Nanobody mutations against an archaeal AsnC/Lrp transcription regulator

The target is an archaeal transcription regulator AsnC/Lrp ligand binding domain-containing protein.

Target sequence: MRRLELMELSGSVKAVLHLFVESGKLEDVCERLAKLPQTLDVYEVTGEYDIIAIIAVSSVEELRKFTSKVLPSVEGVKSSVTSVILHTHKRNGVETWE

Starting nanobody (each chain is numbered sequentially): QVQLVESGGGLVQAGGSLRLSCAASGSITHISSEGWYRQAPGKQRELVAAIDSGGSTKYADSVKGRFTISRDNAKNTVYLQMNSLKPGDTAVYYCNLLQEIGGLTFMYWGQGTQVTVSS

Structure prediction before any mutation:
């Protein structure tokens, strides 16, 4: 029971971060993001952005705190876009039903 | 695309005052908040002051009563009035802007302006 309650609280809200970083800061930003407890994944990508990261927080209130307190502590970011994940259809090659 | 340019930093003696400005340009349509962060050498960047779209303000405990954030919507400019400055206020000050458009949150940073408070 308590294990299930903790698991239910830990994954309530997920978001995708797209980050554009200052020249020469790519590795530093990736390393910093990877050490955050909210971060599930960090990818260096080609294209319009430099980094895509997946984060998880317990609530919308905690997402606002992440955006206002945690994300700003990551030095070297020129801009970012945050998209809330509404539903996960497949993860790590396995379809999800809930 | 939004660009933020800070100005007004410099060297000042303890007890003095400075006013920082952050001019925003570009595609600005739905600002949700603007603010000032600072970073001293060897320390993490910390929030100093923020102002939301409704005009509500928030301050770090270390600056309450000494710093005032304000906004001039006609000029797309946010100000930080810093009074009774202390050496511990020495840092690079960064402007920050958030927009919320179509369920997306956009966050932008300026390049920073140095504030140095001598004893």
């Amino acid at each position: 029971m308590r294990r299930l309650e903790l698991m239910e609280l830990s994954g309530s809200v997920k978001a995708v971060l797209h980050l554009f970083v200052e020249s020469g800061k790519l590795e530093d930003v990736c390393e910093r993001l990877a050490k955050l407890p909210q971060t599930l994944d960090v990818y260096e990508v080609t294209g319009e952005y430099d980094i895509i990261a997946i984060i998880a927080v317990s609530s919308v209130e905690e997402l606002r705190k992440f955006t206002s307190k945690v994300l700003p502590s990551v030095e070297g970011v020129k801009s970012s876009v945050t998209s809330v994940i509404l539903h996960t259809h497949k993860r790590n090659g396995v379809e999800t039903w809930e | 695309q939004v660009q933020l340019v800070e100005s007004g930093g410099g060297l000042v003696q303890a007890g003095g005052s400075l006013r920082l400005s952050c001019a925003a340009s570009g595609s600005i349509t739905h600002i949700s908040s603007e603010g000032w962060y600072r970073q001293a050498p060897g320390k993490q960047r910390e929030l100093v002051a923020a102002i939301d779209s409704g005009g509500s303000t928030k301050y770090a405990d270390s600056v309450k009563g000494r710093f005032t954030i304000s906004r001039d919507n006609a000029k797309n400019t946010v100000y930080l009035q810093m009074n009774s400055l202390k050496p511990g206020d020495t840092a690079v000050y960064y402007c920050n802007l958030l927009q919320e458009i179509g369920g997306l949150t956009f966050m932008y940073w300026g390049q920073g302006t140095q504030v140095t408070v001598s004893s």

All structures and binding effects described here come from computation, not experiment.

Step 1. What do G103Y, L104G and M107S do together in the nanobody's CDR3? Result: The modelled interface deteriorates sharply, and the starting design remains the current lead. Gly103 only grazes target Thr82, but Leu104 packs against target Val81 and Ser83, and Met107 against target Thr67, Leu71 and Pro72. The variant has no reliable pose. Losing two hydrophobic side chains is a plausible cause, though the mutations cannot be separated.

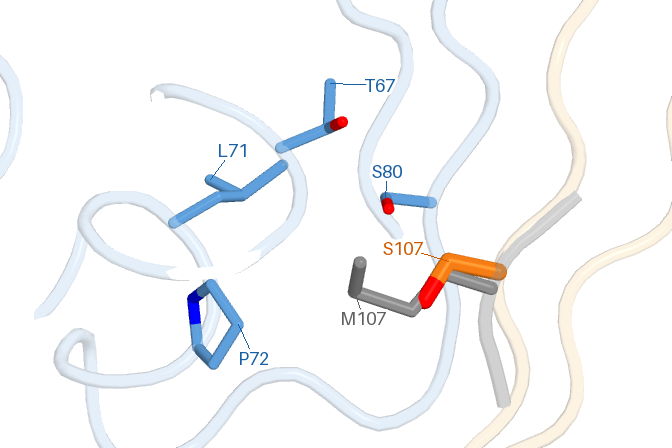
M107S beside target Thr67, Leu71, Pro72 and Ser80, with the old side chain gray, the new one orange and target residues blue. These views use one predicted model apiece and draw its polar contacts as dashes; a bond that most other predictions lack is treated as absent in the text.

Step 2. How does the CDR3 pair L98Y and Y108P fare? Result: Predicted binding is much weaker, and both are dropped. Leu98 hardly reaches target Thr67, while Tyr108 rests on target Ser79. No dependable pose emerges. Proline may distort the backbone between Met107 and Trp109, which hydrogen-bond to the backbone of target Ser80 and Lys78, but Tyr98 could also be responsible.

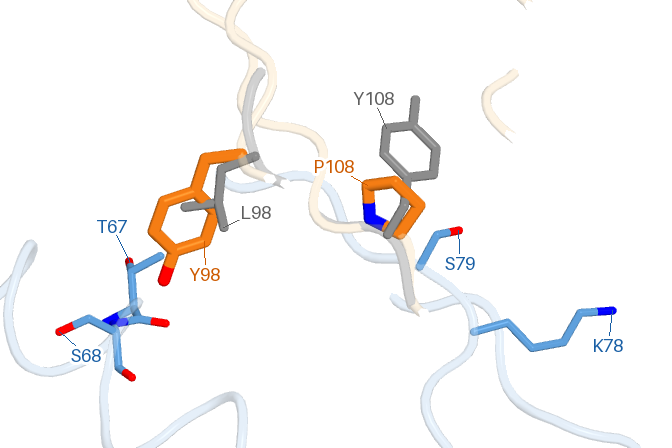
L98Y and Y108P, laid onto the earlier design's pose, near target Thr67, Ser68, Lys78 and Ser79.

Step 3. What follows from T105Q alone in CDR3? Result: It is predicted to be severely damaging and is discarded. Thr105 forms a backbone hydrogen bond with target Thr82, whereas the variant cannot be placed with confidence. Glutamine could make the same bond, so its longer polar side chain is the likely difficulty.

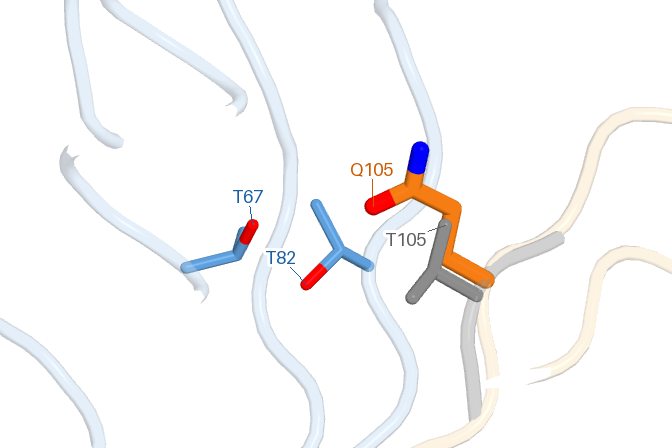
T105Q near target Thr67 and Thr82.

Step 4. What about T105K with its neighbour F106S? Result: The modelled interaction gets far weaker, leaving the current lead unchanged. The starting residues bond to target Thr82 and pack on target Val81, respectively, but the variant's pose is uncertain. Lysine is long and polar like glutamine, which casts suspicion on position 105 without clearing Ser106.

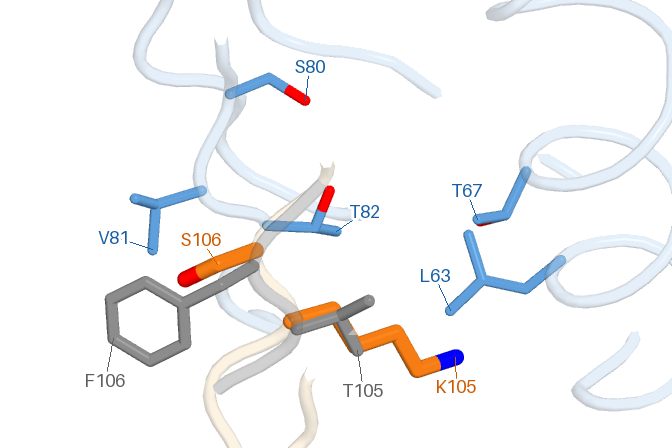
T105K and F106S, laid onto the earlier design's pose, near target Leu63, Thr67, Val81 and Thr82.

Step 5. How does L104F affect the design? Result: Predicted binding is weaker, so leucine stays. Leu104 lies against Val81 and Ser83 on a target strand, and phenylalanine yields no trustworthy pose. A rigid aromatic ring may fit this surface poorly.

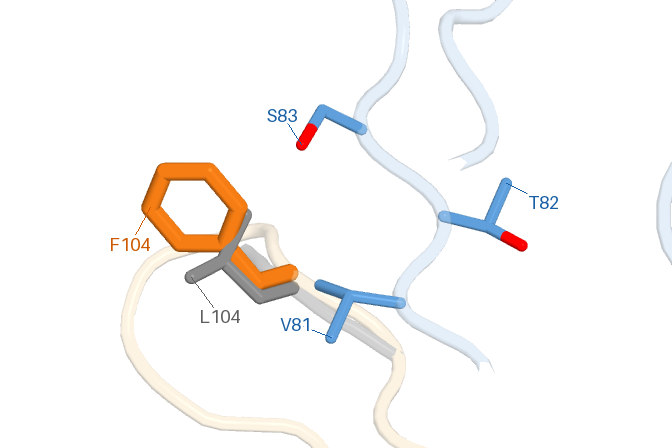
L104F beside target Val81, Thr82 and Ser83.

Step 6. What happens with L98Q and T105F? Result: The modelled interface improves, and this variant becomes the current lead. Phe105 keeps the backbone bond to target Thr82 and adds packing on that residue and on Leu63, Arg64 and Thr67 of a target helix. Gln98 packs on target Ser68, and binder Glu100 gains a salt bridge to target Arg64. Meanwhile, framework Tyr37 loses its hydrogen bond to the target Ser68 backbone, and Met107 leaves target Thr67. A ring filling the space between helix and strand is an appealing explanation, but the pair shares the credit.

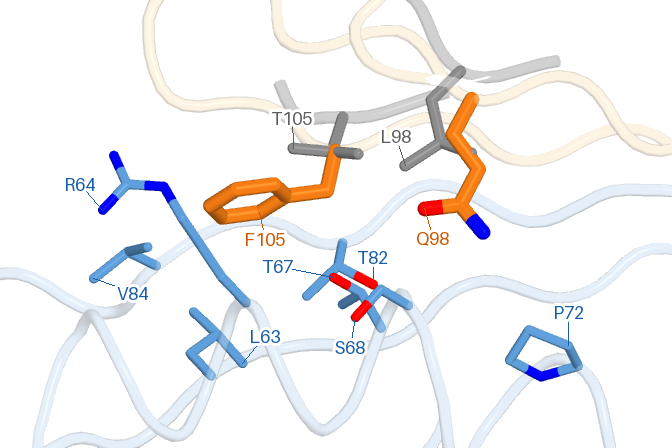
T105F and L98Q with target Leu63, Arg64, Thr67, Ser68 and Thr82.

Step 7. What is the effect of G103N, F105I and Y108W? Result: The set is predicted to be damaging and is not kept. Asn103 gains a backbone hydrogen bond with target Val84, Trp108 packs on target Ser79 as tyrosine does, and Tyr37 recovers its hydrogen bond. Ile105, however, retains packing only on target Leu63 and Thr67. That loss may outweigh the added bonds.

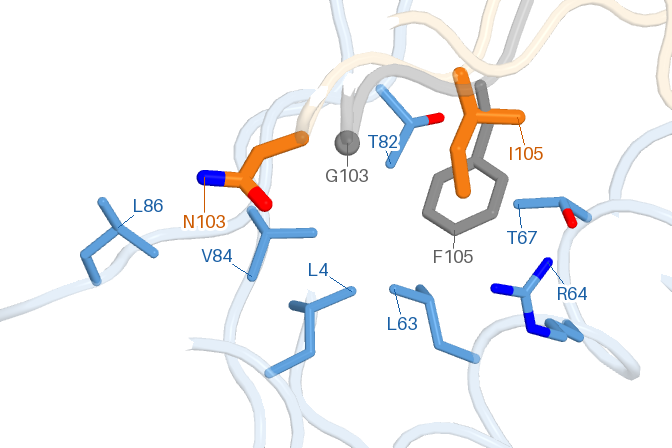
F105I and G103N near target Leu63, Arg64, Thr67, Thr82 and Val84.

Step 8. What does E100Q do in CDR3? Result: The modelled interaction gets weaker, and glutamate is retained. Glu100 forms a salt bridge with target Arg64, while Gln100 makes no lasting target contact. The side chains are similar in size, so the negative charge appears to be what matters.

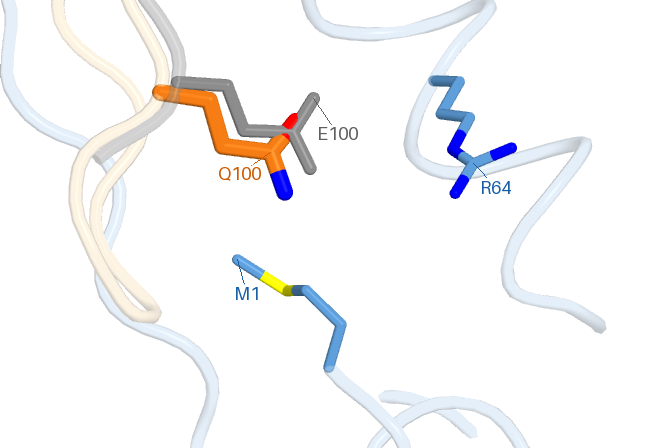
E100Q near target Met1 and Arg64.

Step 9. How do L104T and M107W perform? Result: The modelled interface deteriorates greatly, and neither is carried forward. In the current lead, Leu104 packs on target Ser83, and Met107 on target Leu71, Pro72 and Val77. The variant lacks a convincing pose. Tryptophan may be too bulky for the patch that flexible methionine occupies, although this pair does not isolate it.

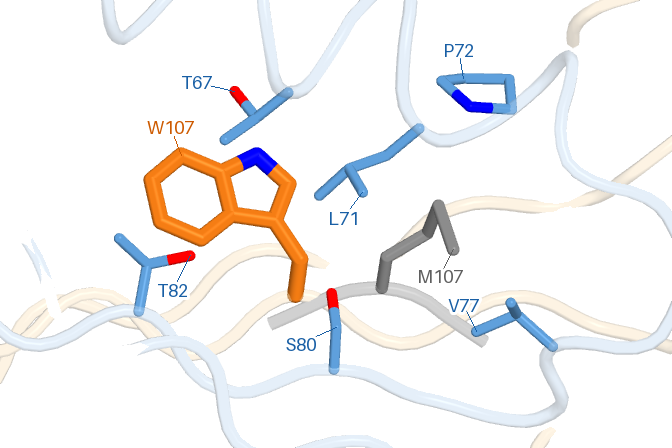
M107W beside target Leu71, Pro72, Val77 and Ser80.

Step 10. What comes of G103F with F105L? Result: Predicted binding is weaker, so the current lead stands. Phe103 reaches target Leu4 and Val84, where glycine offers almost nothing, and Glu100 adds packing on target Arg64. Leu105 keeps the backbone bond but gives up packing on target Arg64 and Thr82. Any benefit at 103 seems insufficient to compensate.

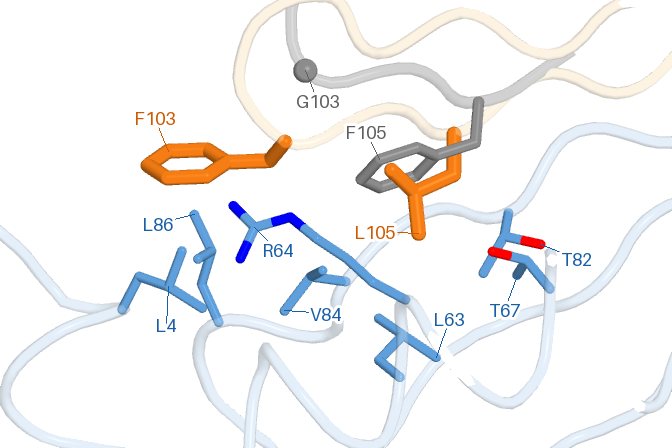
F105L and G103F near target Leu4, Leu63, Arg64, Thr82 and Val84.

Step 11. And F105L by itself? Result: This mutation is predicted to be damaging, and Phe105 stays. Leucine again packs on target Leu63 and Thr67 but not on Arg64 or Thr82. The isolated comparison suggests that hydrophobicity is not enough and that the ring's broader surface helps.

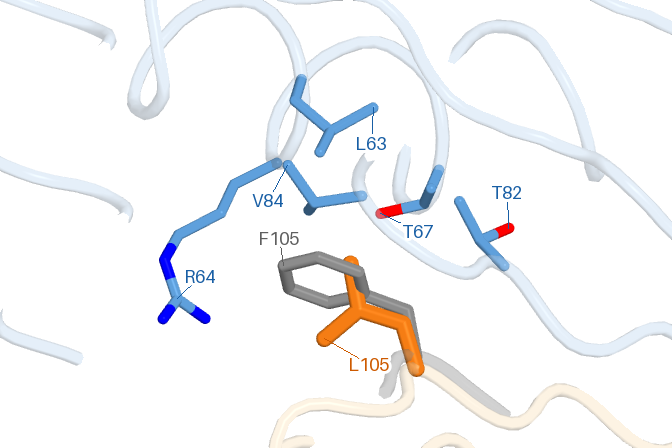
F105L among target Leu63, Arg64, Thr67 and Thr82.

Step 12. How does the design respond to L104F and F105V? Result: The modelled interaction gets much weaker, and the pair is rejected. Leu104's contact with target Ser83 and Phe105's helix packing give way to an uncertain pose. Both mutations are suspect, since Phe104 is unfavorable in step 5 and valine is smaller still than leucine.

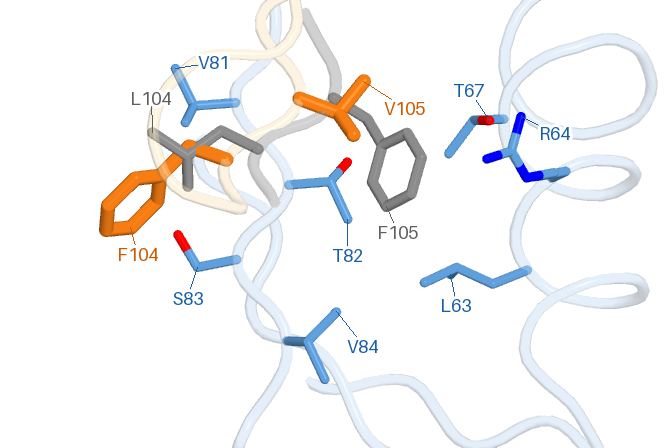
F105V and L104F near target Leu63, Arg64, Thr67, Val81 and Ser83.

Step 13. What do F105E and Y108F bring? Result: Predicted binding is far weaker, so both are set aside. No reliable pose remains to show new contacts. Phe108 merely removes a hydroxyl from the ring lying on target Ser79. The likelier cause is Glu105, which puts a charge where phenylalanine packs on target Leu63 and Thr67, despite the nearby Arg64.

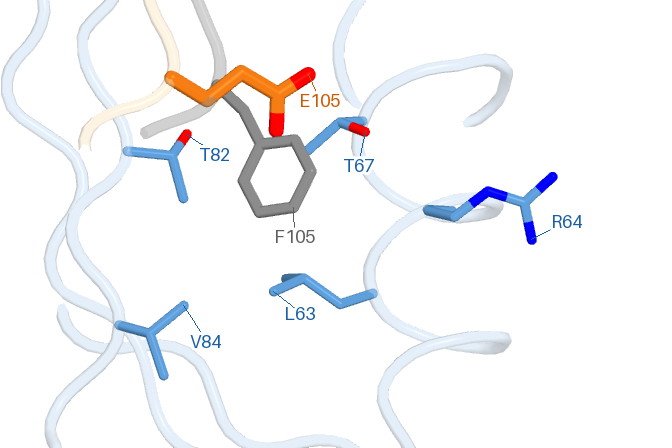
F105E beside target Leu63, Arg64, Thr67 and Thr82.

Step 14. What is the outcome of K58E in CDR2 with L104I and F106S in CDR3? Result: The combination is predicted to be advantageous and becomes the current lead. Lys58 has no stable target contact, whereas Glu58 forms a salt bridge with target Lys69. Ile104 trades leucine's packing on target Ser83 for light contact along the strand, and Ser106 still packs on target Val81. Glu100 also gains packing on target Arg64, and Gly103 a backbone bond with target Val84. The charge reversal may drive the gain, but it is not tested alone.

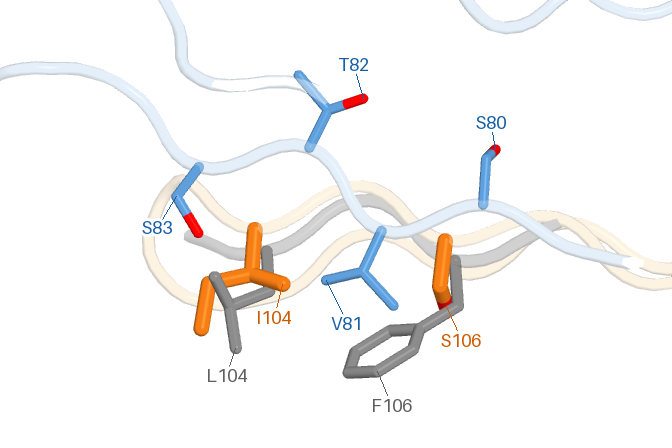
L104I and F106S along target Ser80, Val81, Thr82 and Ser83.

Step 15. What does G103L do? Result: Predicted binding is stronger, making this the current lead. Gly103's backbone bond to target Val84 is replaced by leucine packing on target Leu4, Val60 and Val84. Covering this hydrophobic cluster apparently repays the lost bond.

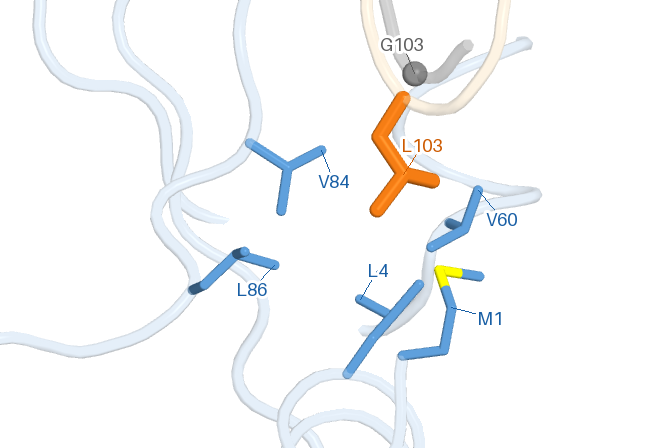
G103L with target Leu4, Val60 and Val84.

Step 16. What is the effect of E34M in CDR1? Result: It is predicted to be tolerated, with essentially no change, and is not adopted. Neither glutamate nor methionine contacts the target consistently, which probably explains the indifference.

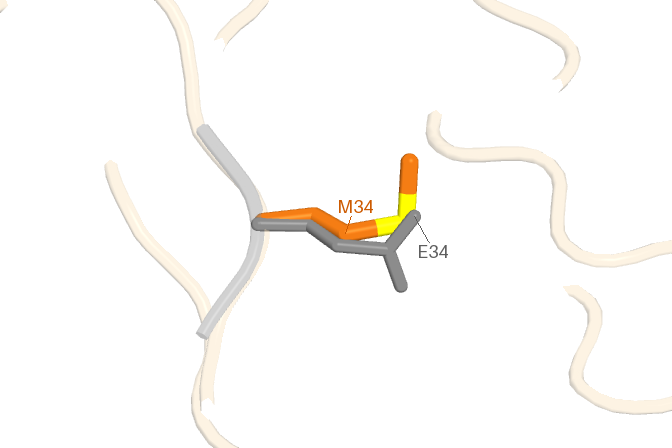
E34M, with no target residue close enough to be drawn.

Step 17. How does I104T fare? Result: The modelled interaction stays about the same, and the current lead keeps Ile104. Both side chains only brush target Val81, Thr82 and Ser83, so little packing seems to be at stake. This also points toward Trp107 as the problem in step 9, although the background differs.

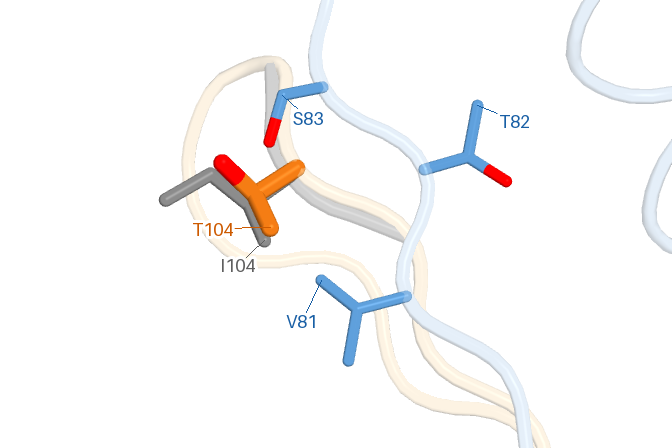
I104T beside target Val81, Thr82 and Ser83.

Step 18. What happens with E58G, F105L and M107F? Result: The modelled interface deteriorates, and none is kept. Gly58 loses the salt bridge to target Lys69, while Leu105 here touches the same residues as phenylalanine. Phe107 extends methionine's packing to target Val77, Ser79 and Ser80, and Trp109 gains a hydrogen bond to the target Pro72 backbone. However, Tyr37 leaves target Pro72, Gln39 loses its hydrogen bond to target Glu75, and Leu103 leaves target Val60. The lost salt bridge and smaller side chain at 105 are plausible causes, and Phe107's own effect is unresolved.

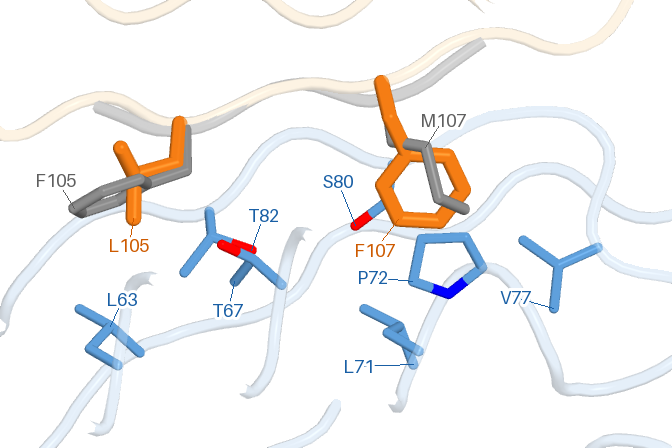
M107F and F105L near target Leu63, Thr67, Leu71, Pro72, Val77 and Ser80.

The best design is that of step 15, carrying K58E, L98Q, G103L, L104I, T105F and F106S. Its interface is modelled with confidence, and its predicted binding is much stronger than the starting design's.

Final sequence: QVQLVESGGGLVQAGGSLRLSCAASGSITHISSEGWYRQAPGKQRELVAAIDSGGSTEYADSVKGRFTISRDNAKNTVYLQMNSLKPGDTAVYYCNLQQEIGLIFSMYWGQGTQVTVSS

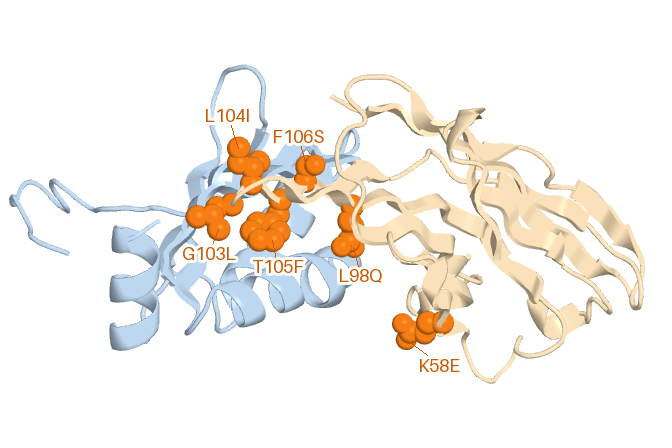
The final complex, with the target pale blue, the binder pale orange and side chains that differ from the start as orange spheres.

For this target, the predictions favor a CDR3 whose backbone pairs with target Thr82, Ser80 and Lys78 through binder positions 105, 107 and 109. They favor hydrophobic side chains alongside that pairing: leucine at 103 for target Leu4, Val60 and Val84, phenylalanine at 105 for target Leu63, Arg64 and Thr67, and methionine at 107 for target Leu71 and Pro72. Glutamate at 100 complements target Arg64, and glutamate at 58 complements target Lys69, though the latter is never isolated. Gln98, Tyr108 and framework Tyr37, Gln39 and Trp109 complete the interface, while position 104 accepts isoleucine or threonine and 106 can be serine.

The predictions argue against smaller or long polar replacements for Phe105, phenylalanine at 104 and neutralizing Glu100. Serine or tryptophan at 107 and proline at 108 also look risky, but are seen only in combinations.